# Mutations at the interface of a nanobody and a Bacillales ABM domain protein

## The starting complex

The target is an ABM domain-containing protein from Bacillales, and the sequence used may represent a single domain of it.

Target sequence: MIIIHAKFYVNPEKREGFLAEVKPLIAESQAEEGNIYYDLYEQSEQKNVFIMVEAWRDSEAVKFHNATSHFTSFAGKAGEFLSAPLEVKLYNAEETNV

Starting nanobody: QVQLQESGGGVVGPGGSLRLACAFSGRTDSIFLAAWFRQTPGEERDFVAAISDDGSYTSYGDFVEGRFTITRDNAKNTVNLQMNFLKPEDTADYYCAAITSDRNGYIFQYWGQGTQVTVSS

Structure prediction before any mutation:
């Protein structure tokens, strides 16, 4: 299972535009066969700091996702919404029952 | 670091064809995703087509309607866009762009200078 954390520092003046553009991205990403979950969260104490929390079946699912029109279209616009560089971390992970 | 250079733009009549090429140089083995975008002055940039690093996955903007084909030649470090049945609405600057595997998977970090496509009657 591949876990992705993508942290967005959104310009306050671009907040509404960012949320409007990310909404179809979330819906279409959740519809991909290889997606386990794809959810956007806002930091409770830092307005306009968001994290996309993603889980994918495997690296092939991530490769497919990155070539989709919904991801690529968003990626072409994403920089215009940000006030600081995007931070992305990937983990190869396994769920545990502790 | 990656450099991108577009070529193949020009003037063509409606229904005509053009083939755009994007040549990569530098750290080309780090390119995870390549894409074409287009932009008309005063408008937002539109997604045209994307291709994965090994060519196994492709996607197209809705307006393409099967008229364009993106291909990749890793031996030549090129990504090509075959454009058929061109319409006046396809008139734009066409840009190639790349995402590298080392950072910023949600942002195209590298862009070419663009090549103009003009479809005139």
């Amino acid at each position: 299972m591949i876990i992705i954390h993508a942290k967005f520092y959104v310009n306050p003046e671009k907040r509404e535009g960012f949320l409007a553009e990310v909404k179809p991205l979330i819906a279409e990403s959740q519809a991909e066969e290889g997606n386990i979950y794809y959810d956007l969260y806002e930091q409770s104490e830092q307005k306009n700091v968001f994290i996309m929390v993603e889980a994918w079946r495997d690296s092939e699912a991530v490769k497919f996702h990155n070539a989709t029109s919904h991801f690529t279209s968003f990626a072409g616009k994403a920089g215009e919404f940000l006030s600081a560089p995007l931070e992305v971390k990937l983990y190869n992970a396994e769920e545990t029952n502790v | 670091q990656v450099q991108l250079q577009e070529s193949g733009g020009g003037v063509v009549g409606p229904g005509g064809s053009l083939r755009l090429a994007c040549a990569f140089s530098g750290r080309t083995d780090s390119i995870f995703l390549a894409a074409w975008f287009r932009q008309t002055p005063g408008e937002e940039r539109d997604f045209v087509a994307a291709i994965s690093d090994d060519g196994s996955y492709t996607s197209y903007g809705d307006f393409v309607e099967g008229r364009f084909t993106i291909t990749r030649d890793n031996a030549k470090n090129t990504v090509n866009l075959q454009m058929n049945f061109l319409k006046p609405e396809d008139t734009a600057d066409y840009y190639c762009a790349a995402i590298t595997s080392d950072r910023n998977g949600y942002i195209f970090q590298y862009w070419g200078q663009g090549t103009q496509v003009t479809v005139s009657s």

Residues are numbered sequentially along each chain, not by an antibody convention. All structures and mutational effects described here come from computation, and none has been measured.

The starting design sits mainly along a helical stretch of the target, from E60 to G76. In CDR2, D53 and D54 form salt bridges with target K63, Y57 hydrogen-bonds to target E60, and S59 hydrogen-bonds to the target backbone. CDR1 residues F32 and L33 rest against target N66, while framework residues F37 and F47 cover the far end of the stretch. From CDR3, Y106 reaches in among the target's hydrophobic side chains, I107 meets target L86, and F108 lies over target T72, A75 and G76.

Each mutant is made from, and compared with, the current lead, which is initially the starting design.

## CDR3 and CDR2 aromatics and the charges around them

Y106F, in CDR3, lowers computed binding. The tyrosine lies among target A6, F8, F71, F74 and L86 and hydrogen-bonds to target Y38 and E54. Phenylalanine cannot make those bonds, and its ring moves toward target I4, V88 and L90, keeping contact with F71. The hydroxyl probably helps to seat the ring in this pocket.

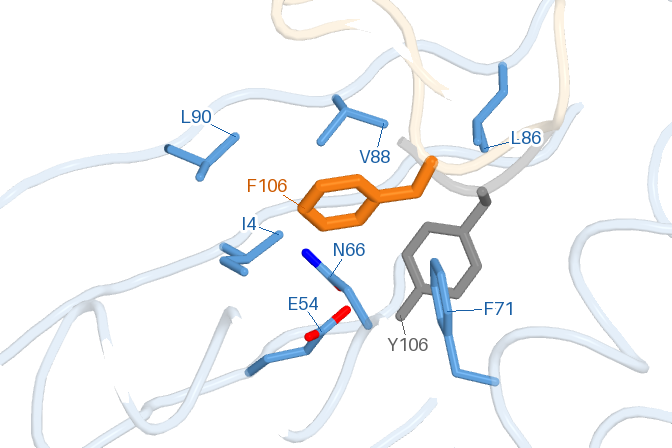
Y106F, with the old side chain in gray, the new one in orange and target residues, including I4, E54, F71 and V88, in blue. Each close-up shows one of several predicted models, with close polar atoms joined by dashes; the text follows the consensus of the predictions, so the two can differ.

The CDR2 mutation Y57R is predicted to destabilize the complex strongly. Arginine replaces the hydrogen bond to target E60 with a salt bridge and still touches F64, but it loses the ring's packing against E60 and K63. Binder S52 and S59 also give up contacts. Charge pairing appears to be a poor substitute for a broad ring laid against the helix.

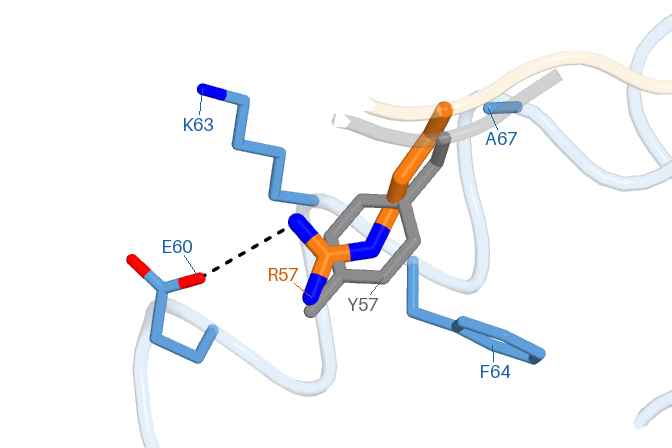
Y57R beside target E60, K63, F64 and A67.

With D54L, also in CDR2, the nanobody is less likely to bind, by the model. Leucine removes the salt bridge to target K63 and finds no lasting contact of its own. Binder S52 and D53 lose K63 as well, suggesting that the aspartate helps hold this part of the loop against the lysine.

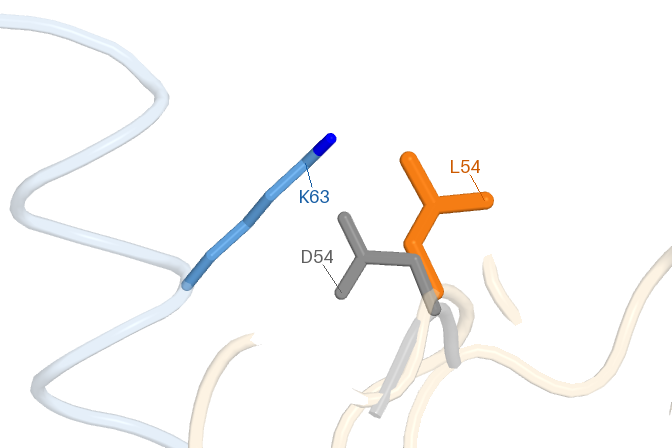
D54L near target K63.

N104G, in CDR3, leaves computed binding essentially unchanged. The asparagine only grazes target L86 and V88, and glycine keeps a faint contact with V88. The side chain seems to contribute little, and the mutation is not retained.

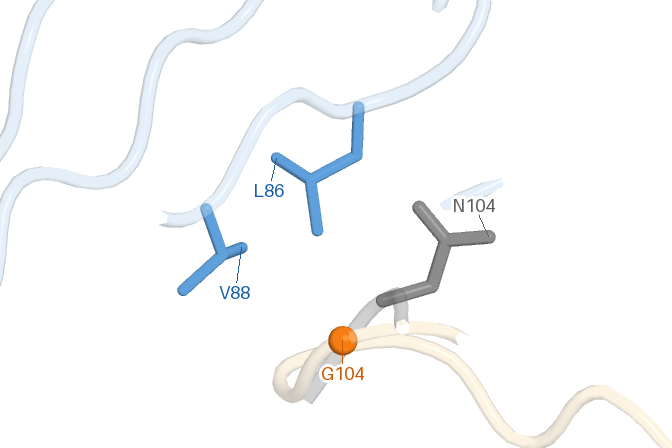
N104G alongside target L86 and V88.

For S59Q in CDR2, computed binding goes down sharply. Serine hydrogen-bonds to the backbone of target A67 and S69 and sits against T68 and S69. The mutant has no reliably modelled position on the target, so its contacts cannot show what causes the drop.

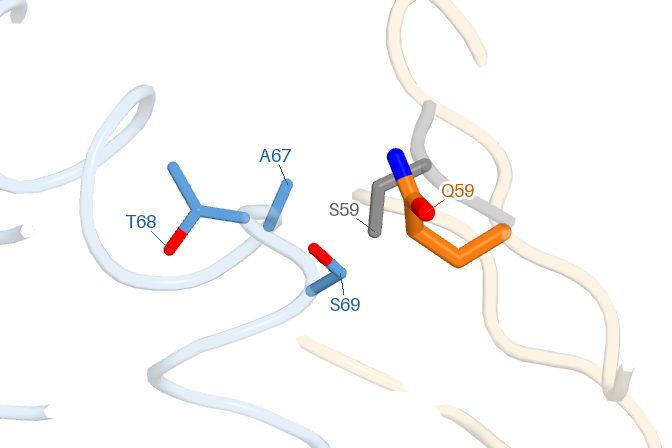
S59Q with target A67, T68 and S69.

D53Q makes binding less likely in the model. The CDR2 aspartate pairs with target K63, whereas neutral glutamine makes no persistent contact. As with D54L, the result suggests that the lysine favors acidic partners in this pose.

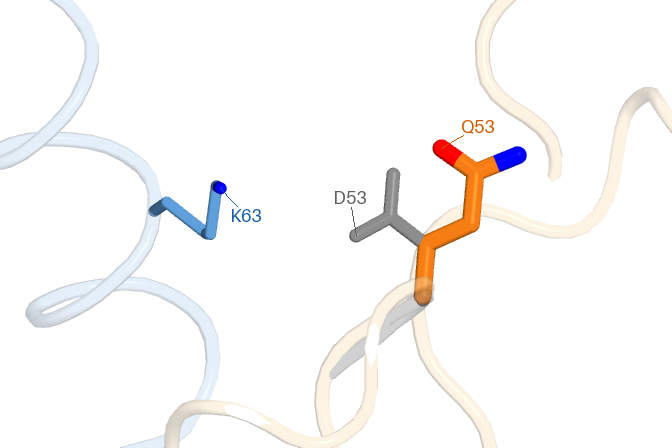
D53Q near target K63.

Y57V causes a large fall in computed binding. Valine touches target F64 and A67 but loses both the hydrogen bond to E60 and the contact with K63. Neither a long cation nor a small hydrophobic group replaces this tyrosine, probably because it supplies a flat surface and a polar tip together.

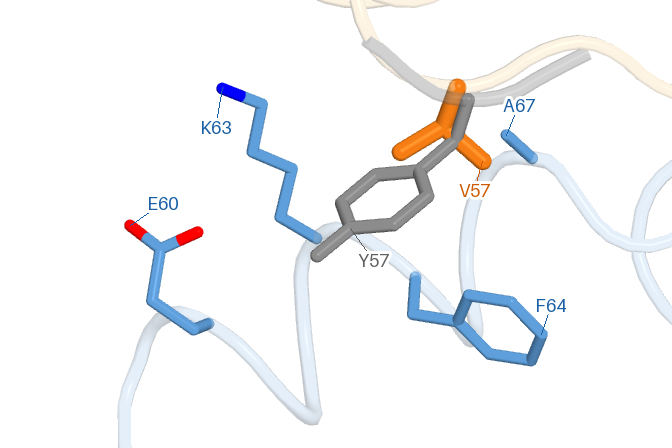
Y57V against target E60, K63, F64 and A67.

Y106R is predicted to destabilize the complex. Arginine forms a salt bridge with target E54, hydrogen-bonds to H65 and N66, and lies along I4, F71 and V88. Like phenylalanine, however, it loses the bond to target Y38 and the contacts with A6, F8, F74 and L86. The new polar interactions apparently do not make up for the tyrosine's fit.

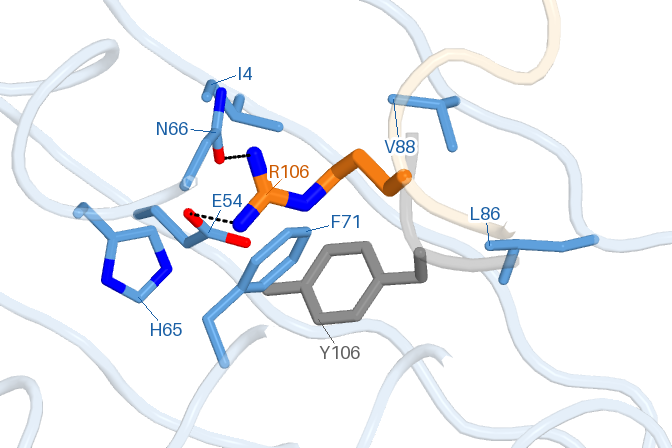
Y106R among target residues including E54, H65, N66 and F71.

## CDR1 and CDR3 along the target helix and strand

Shortening a CDR3 side chain with I99A has no appreciable effect on computed binding. Isoleucine makes only glancing contact with target F71 and A75, and alanine makes none that persists. The position appears to bear little load in this pose, and the starting design remains the current lead.

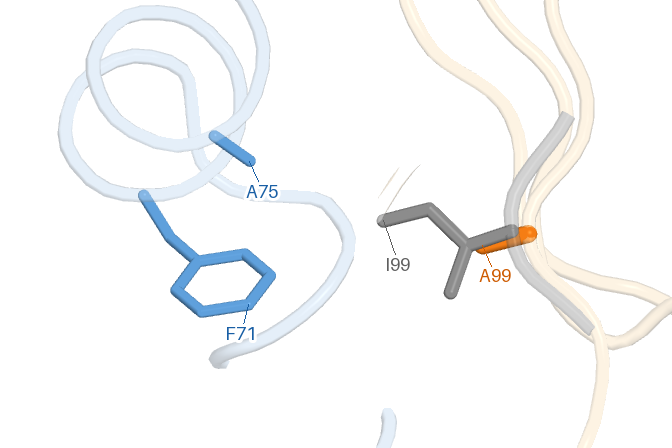
I99A near target F71 and A75.

L33V, in CDR1, raises computed binding. Valine keeps the leucine's contact with target N66 and gives up A67. Elsewhere, binder I99 settles against target F71 and Y106 adds contacts with target L25 and Y38, although F108 loses target G76. A smaller side chain may let CDR3 sit closer to the target. This mutant becomes the current lead.

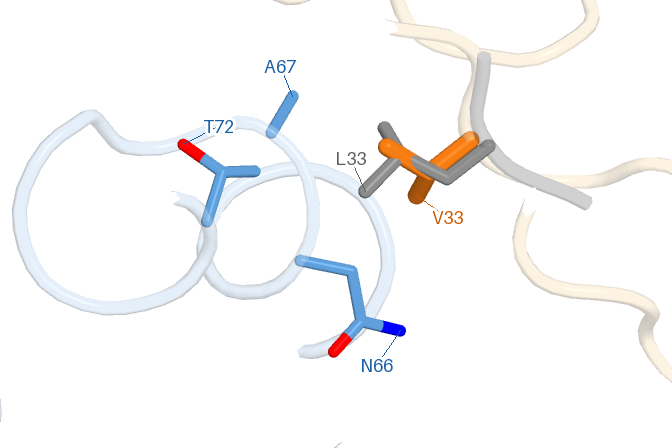
L33V beside target N66, A67 and T72.

The CDR3 pair S101Y and F108L is predicted to stabilize the complex. Serine has no steady contact, whereas Y101 hydrogen-bonds to the backbone of target V88 and lies against V88 and L90 on the strand. Position 108 leaves target T72 and A75 for P85.

The whole pose shifts with these mutations. Binder F32 gains target F71, F37 moves from target G76 to T72 and S73, and D53 loses its salt bridge to target K63. A better grip on the strand may underlie the gain, but neither mutation is tested alone, so the credit cannot be divided. Both are carried into the current lead.

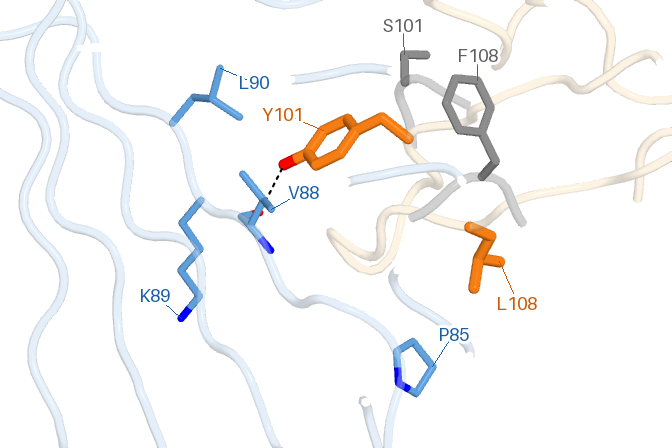
S101Y and F108L with target P85, V88, K89 and L90, the old binder superimposed on the new pose.

Combining S56Y in CDR2 with G105Y in CDR3 sends computed binding down. Y56 loses the serine's slight contact with target K63, and Y105 merely keeps the glycine's backbone hydrogen bond to target V88. Binder F37 also loses target T72. Neither ring adds a steady contact, and the loss cannot be assigned to one of them.

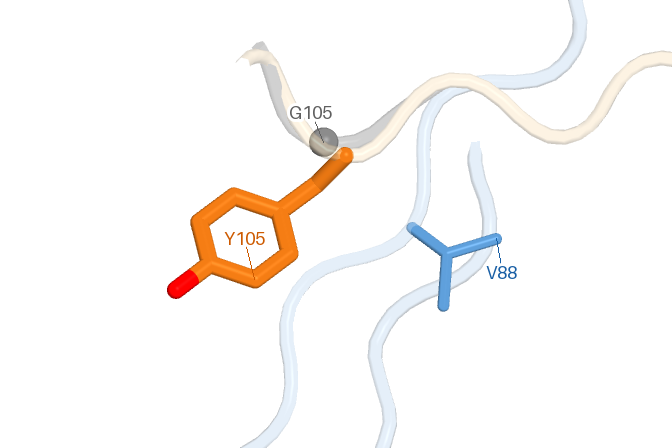
G105Y beside target V88.

## CDR2, CDR1 and the base of CDR3 on the helical face

The S59N mutant is about as likely to bind as the current lead, by the model. Asparagine keeps the hydrogen bond to the backbone of target A67 and lies against A67 and T68, but drops the bond to S69. Nearby contacts are exchanged, with binder V33 gaining target T72 as F47 and A50 lose it. An amide is therefore tolerated here, at least in the shifted pose, though serine is kept.

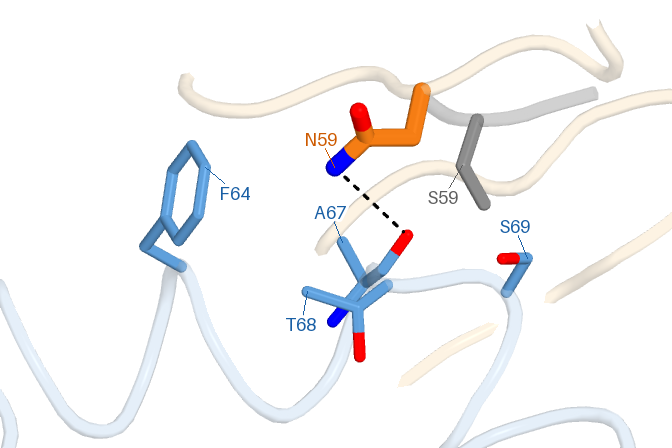
S59N with target F64, A67, T68 and S69.

F32Y, in CDR1, is predicted to destabilize the complex severely. Phenylalanine rests against target N66 and F71, while tyrosine holds no steady contact, and binder I99 loses target A75. The added hydroxyl may lack room or a hydrogen-bonding partner at this site.

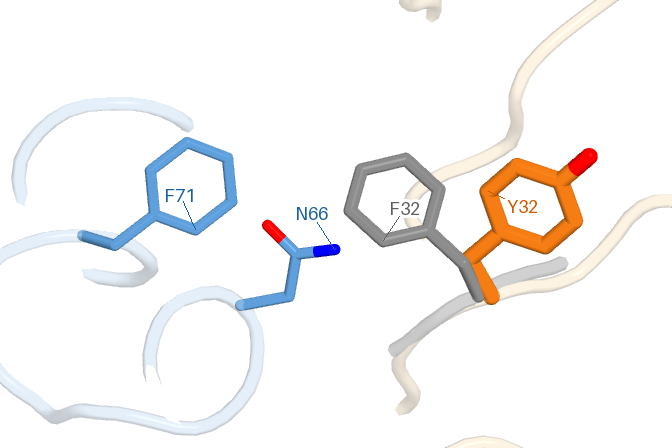
F32Y near target N66 and F71.

Computed binding goes up with Q109A, at the base of CDR3. The glutamine's hydrogen bond to the backbone of target A75 is lost, and alanine sits against G76 instead. Framework W111 gains a hydrogen bond to the G76 backbone, and binder V33 and A50 gain target T72 and A67, respectively, while F37, F47 and S59 shed some contacts. Glycine leaves the helix surface exposed, so a small side chain plausibly permits a closer approach. The mutation joins the current lead.

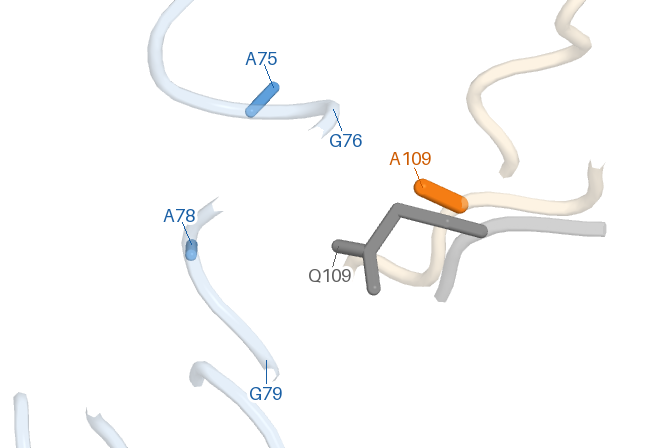
Q109A beside target A75, G76, A78 and G79.

F32N makes the nanobody less likely to bind, by the model. Asparagine hydrogen-bonds to target N66 but loses F71, and the contacts that V33, A50 and W111 gained with Q109A disappear. Both polar replacements at position 32 give up target F71, which suggests that a nonpolar ring suits this site.

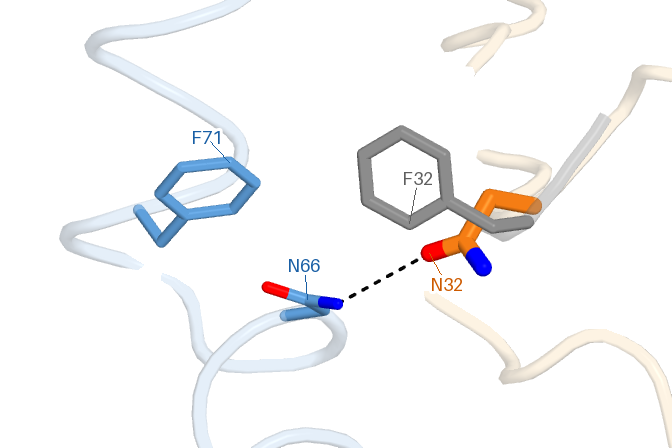
F32N near target N66 and F71.

V33A is neutral for predicted stability. Valine contacts target N66, A67 and T72, whereas alanine only brushes N66 and T72. Binder I99 gains target F71, which may compensate. The position seems to favor a side chain smaller than leucine, and valine stays.

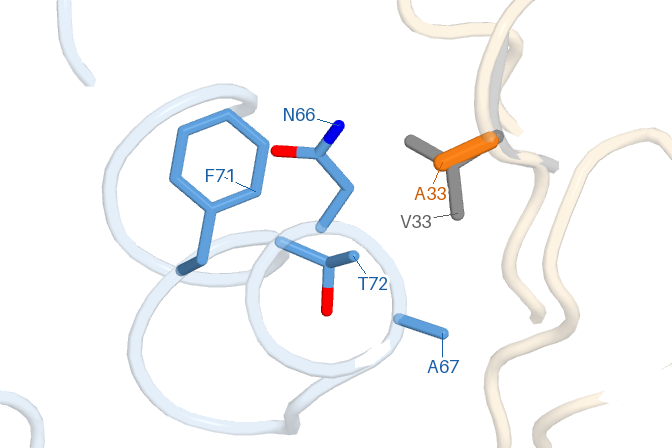
V33A with target N66, A67, F71 and T72.

Together, the CDR2 mutations S56D and S59F leave computed binding about level and are not carried forward. D56 forms a salt bridge with target K63 but also approaches the like charge of E60. F59 trades the hydrogen bond to the target A67 backbone for packing against F64, A67 and T68, and binder A50 loses its contacts. Gains and losses may cancel. Since a ring fits at position 59 in this mutant, size alone is unlikely to explain S59Q, which was modelled on the starting design.

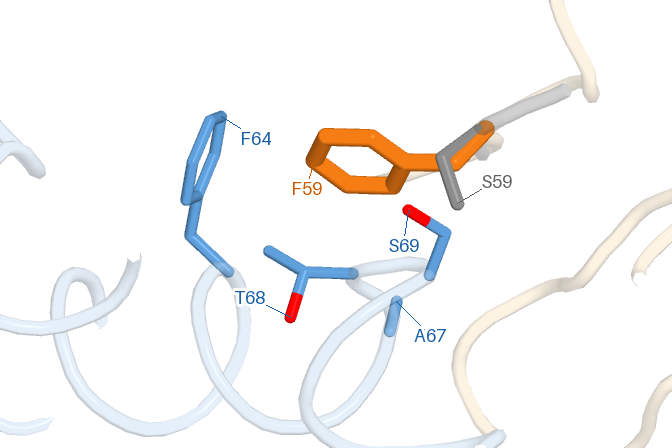
S59F against target F64, A67, T68 and S69.

S56Q brings no clear change in computed binding. Glutamine exchanges the serine's marginal contact with target K63 for a hydrogen bond to E60. A bond at the rim of the interface may gain little over bonding to water, and the current lead is unchanged.

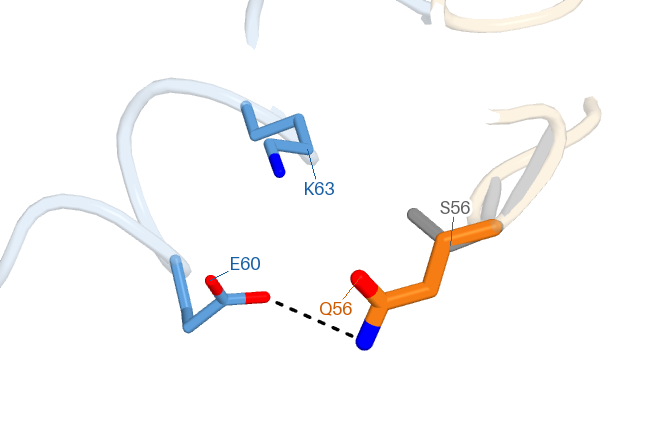
S56Q near target E60 and K63.

## The final design and the target's preferences

The best design carries L33V, S101Y, F108L and Q109A. It is far more likely to bind than the starting design, by the model, and its interface is predicted with confidence.

Final nanobody: QVQLQESGGGVVGPGGSLRLACAFSGRTDSIFVAAWFRQTPGEERDFVAAISDDGSYTSYGDFVEGRFTITRDNAKNTVNLQMNFLKPEDTADYYCAAITYDRNGYILAYWGQGTQVTVSS

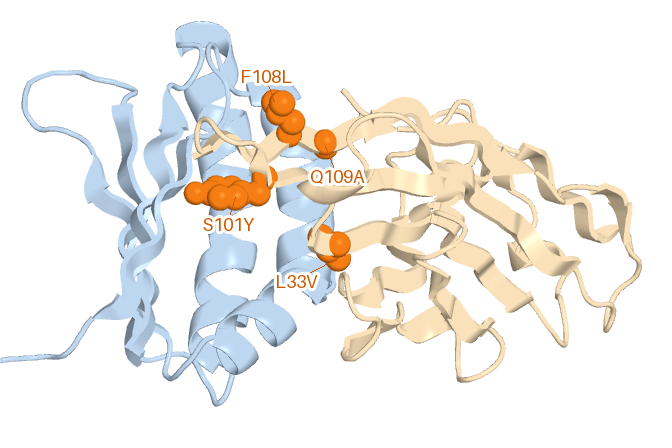
The final complex, with the target in pale blue, the binder in pale orange and side chains that differ from the start as orange spheres.

On the target's helical face, the predictions favor tyrosine at binder position 57 against E60, K63 and F64, an acid at 54 for K63, and phenylalanine at 32 against N66 and F71. Small side chains suit position 33 and position 109, which faces target G76. The acid at 53 helps in the starting pose, although its salt bridge is absent from the final one.

Along the target's strand and the loop before it, the favored design pairs the backbones of G105 and I107 with target V88 and L86. Y101 covers target V88 and L90, and L108 meets target P85, a benefit shown only for the two together. Tyrosine is preferred at 106 in the starting pose, but in the final complex it lies against target P85 and E87, where no replacement is tested.

The predictions argue against replacing Y57, removing the charge at 54, adding polar groups at 32, placing glutamine at 59, or introducing tyrosines at both 56 and 105. Extra salt bridges and hydrogen bonds are no guarantee of improvement, and in these models they do not compensate for the loss of a well-seated aromatic ring.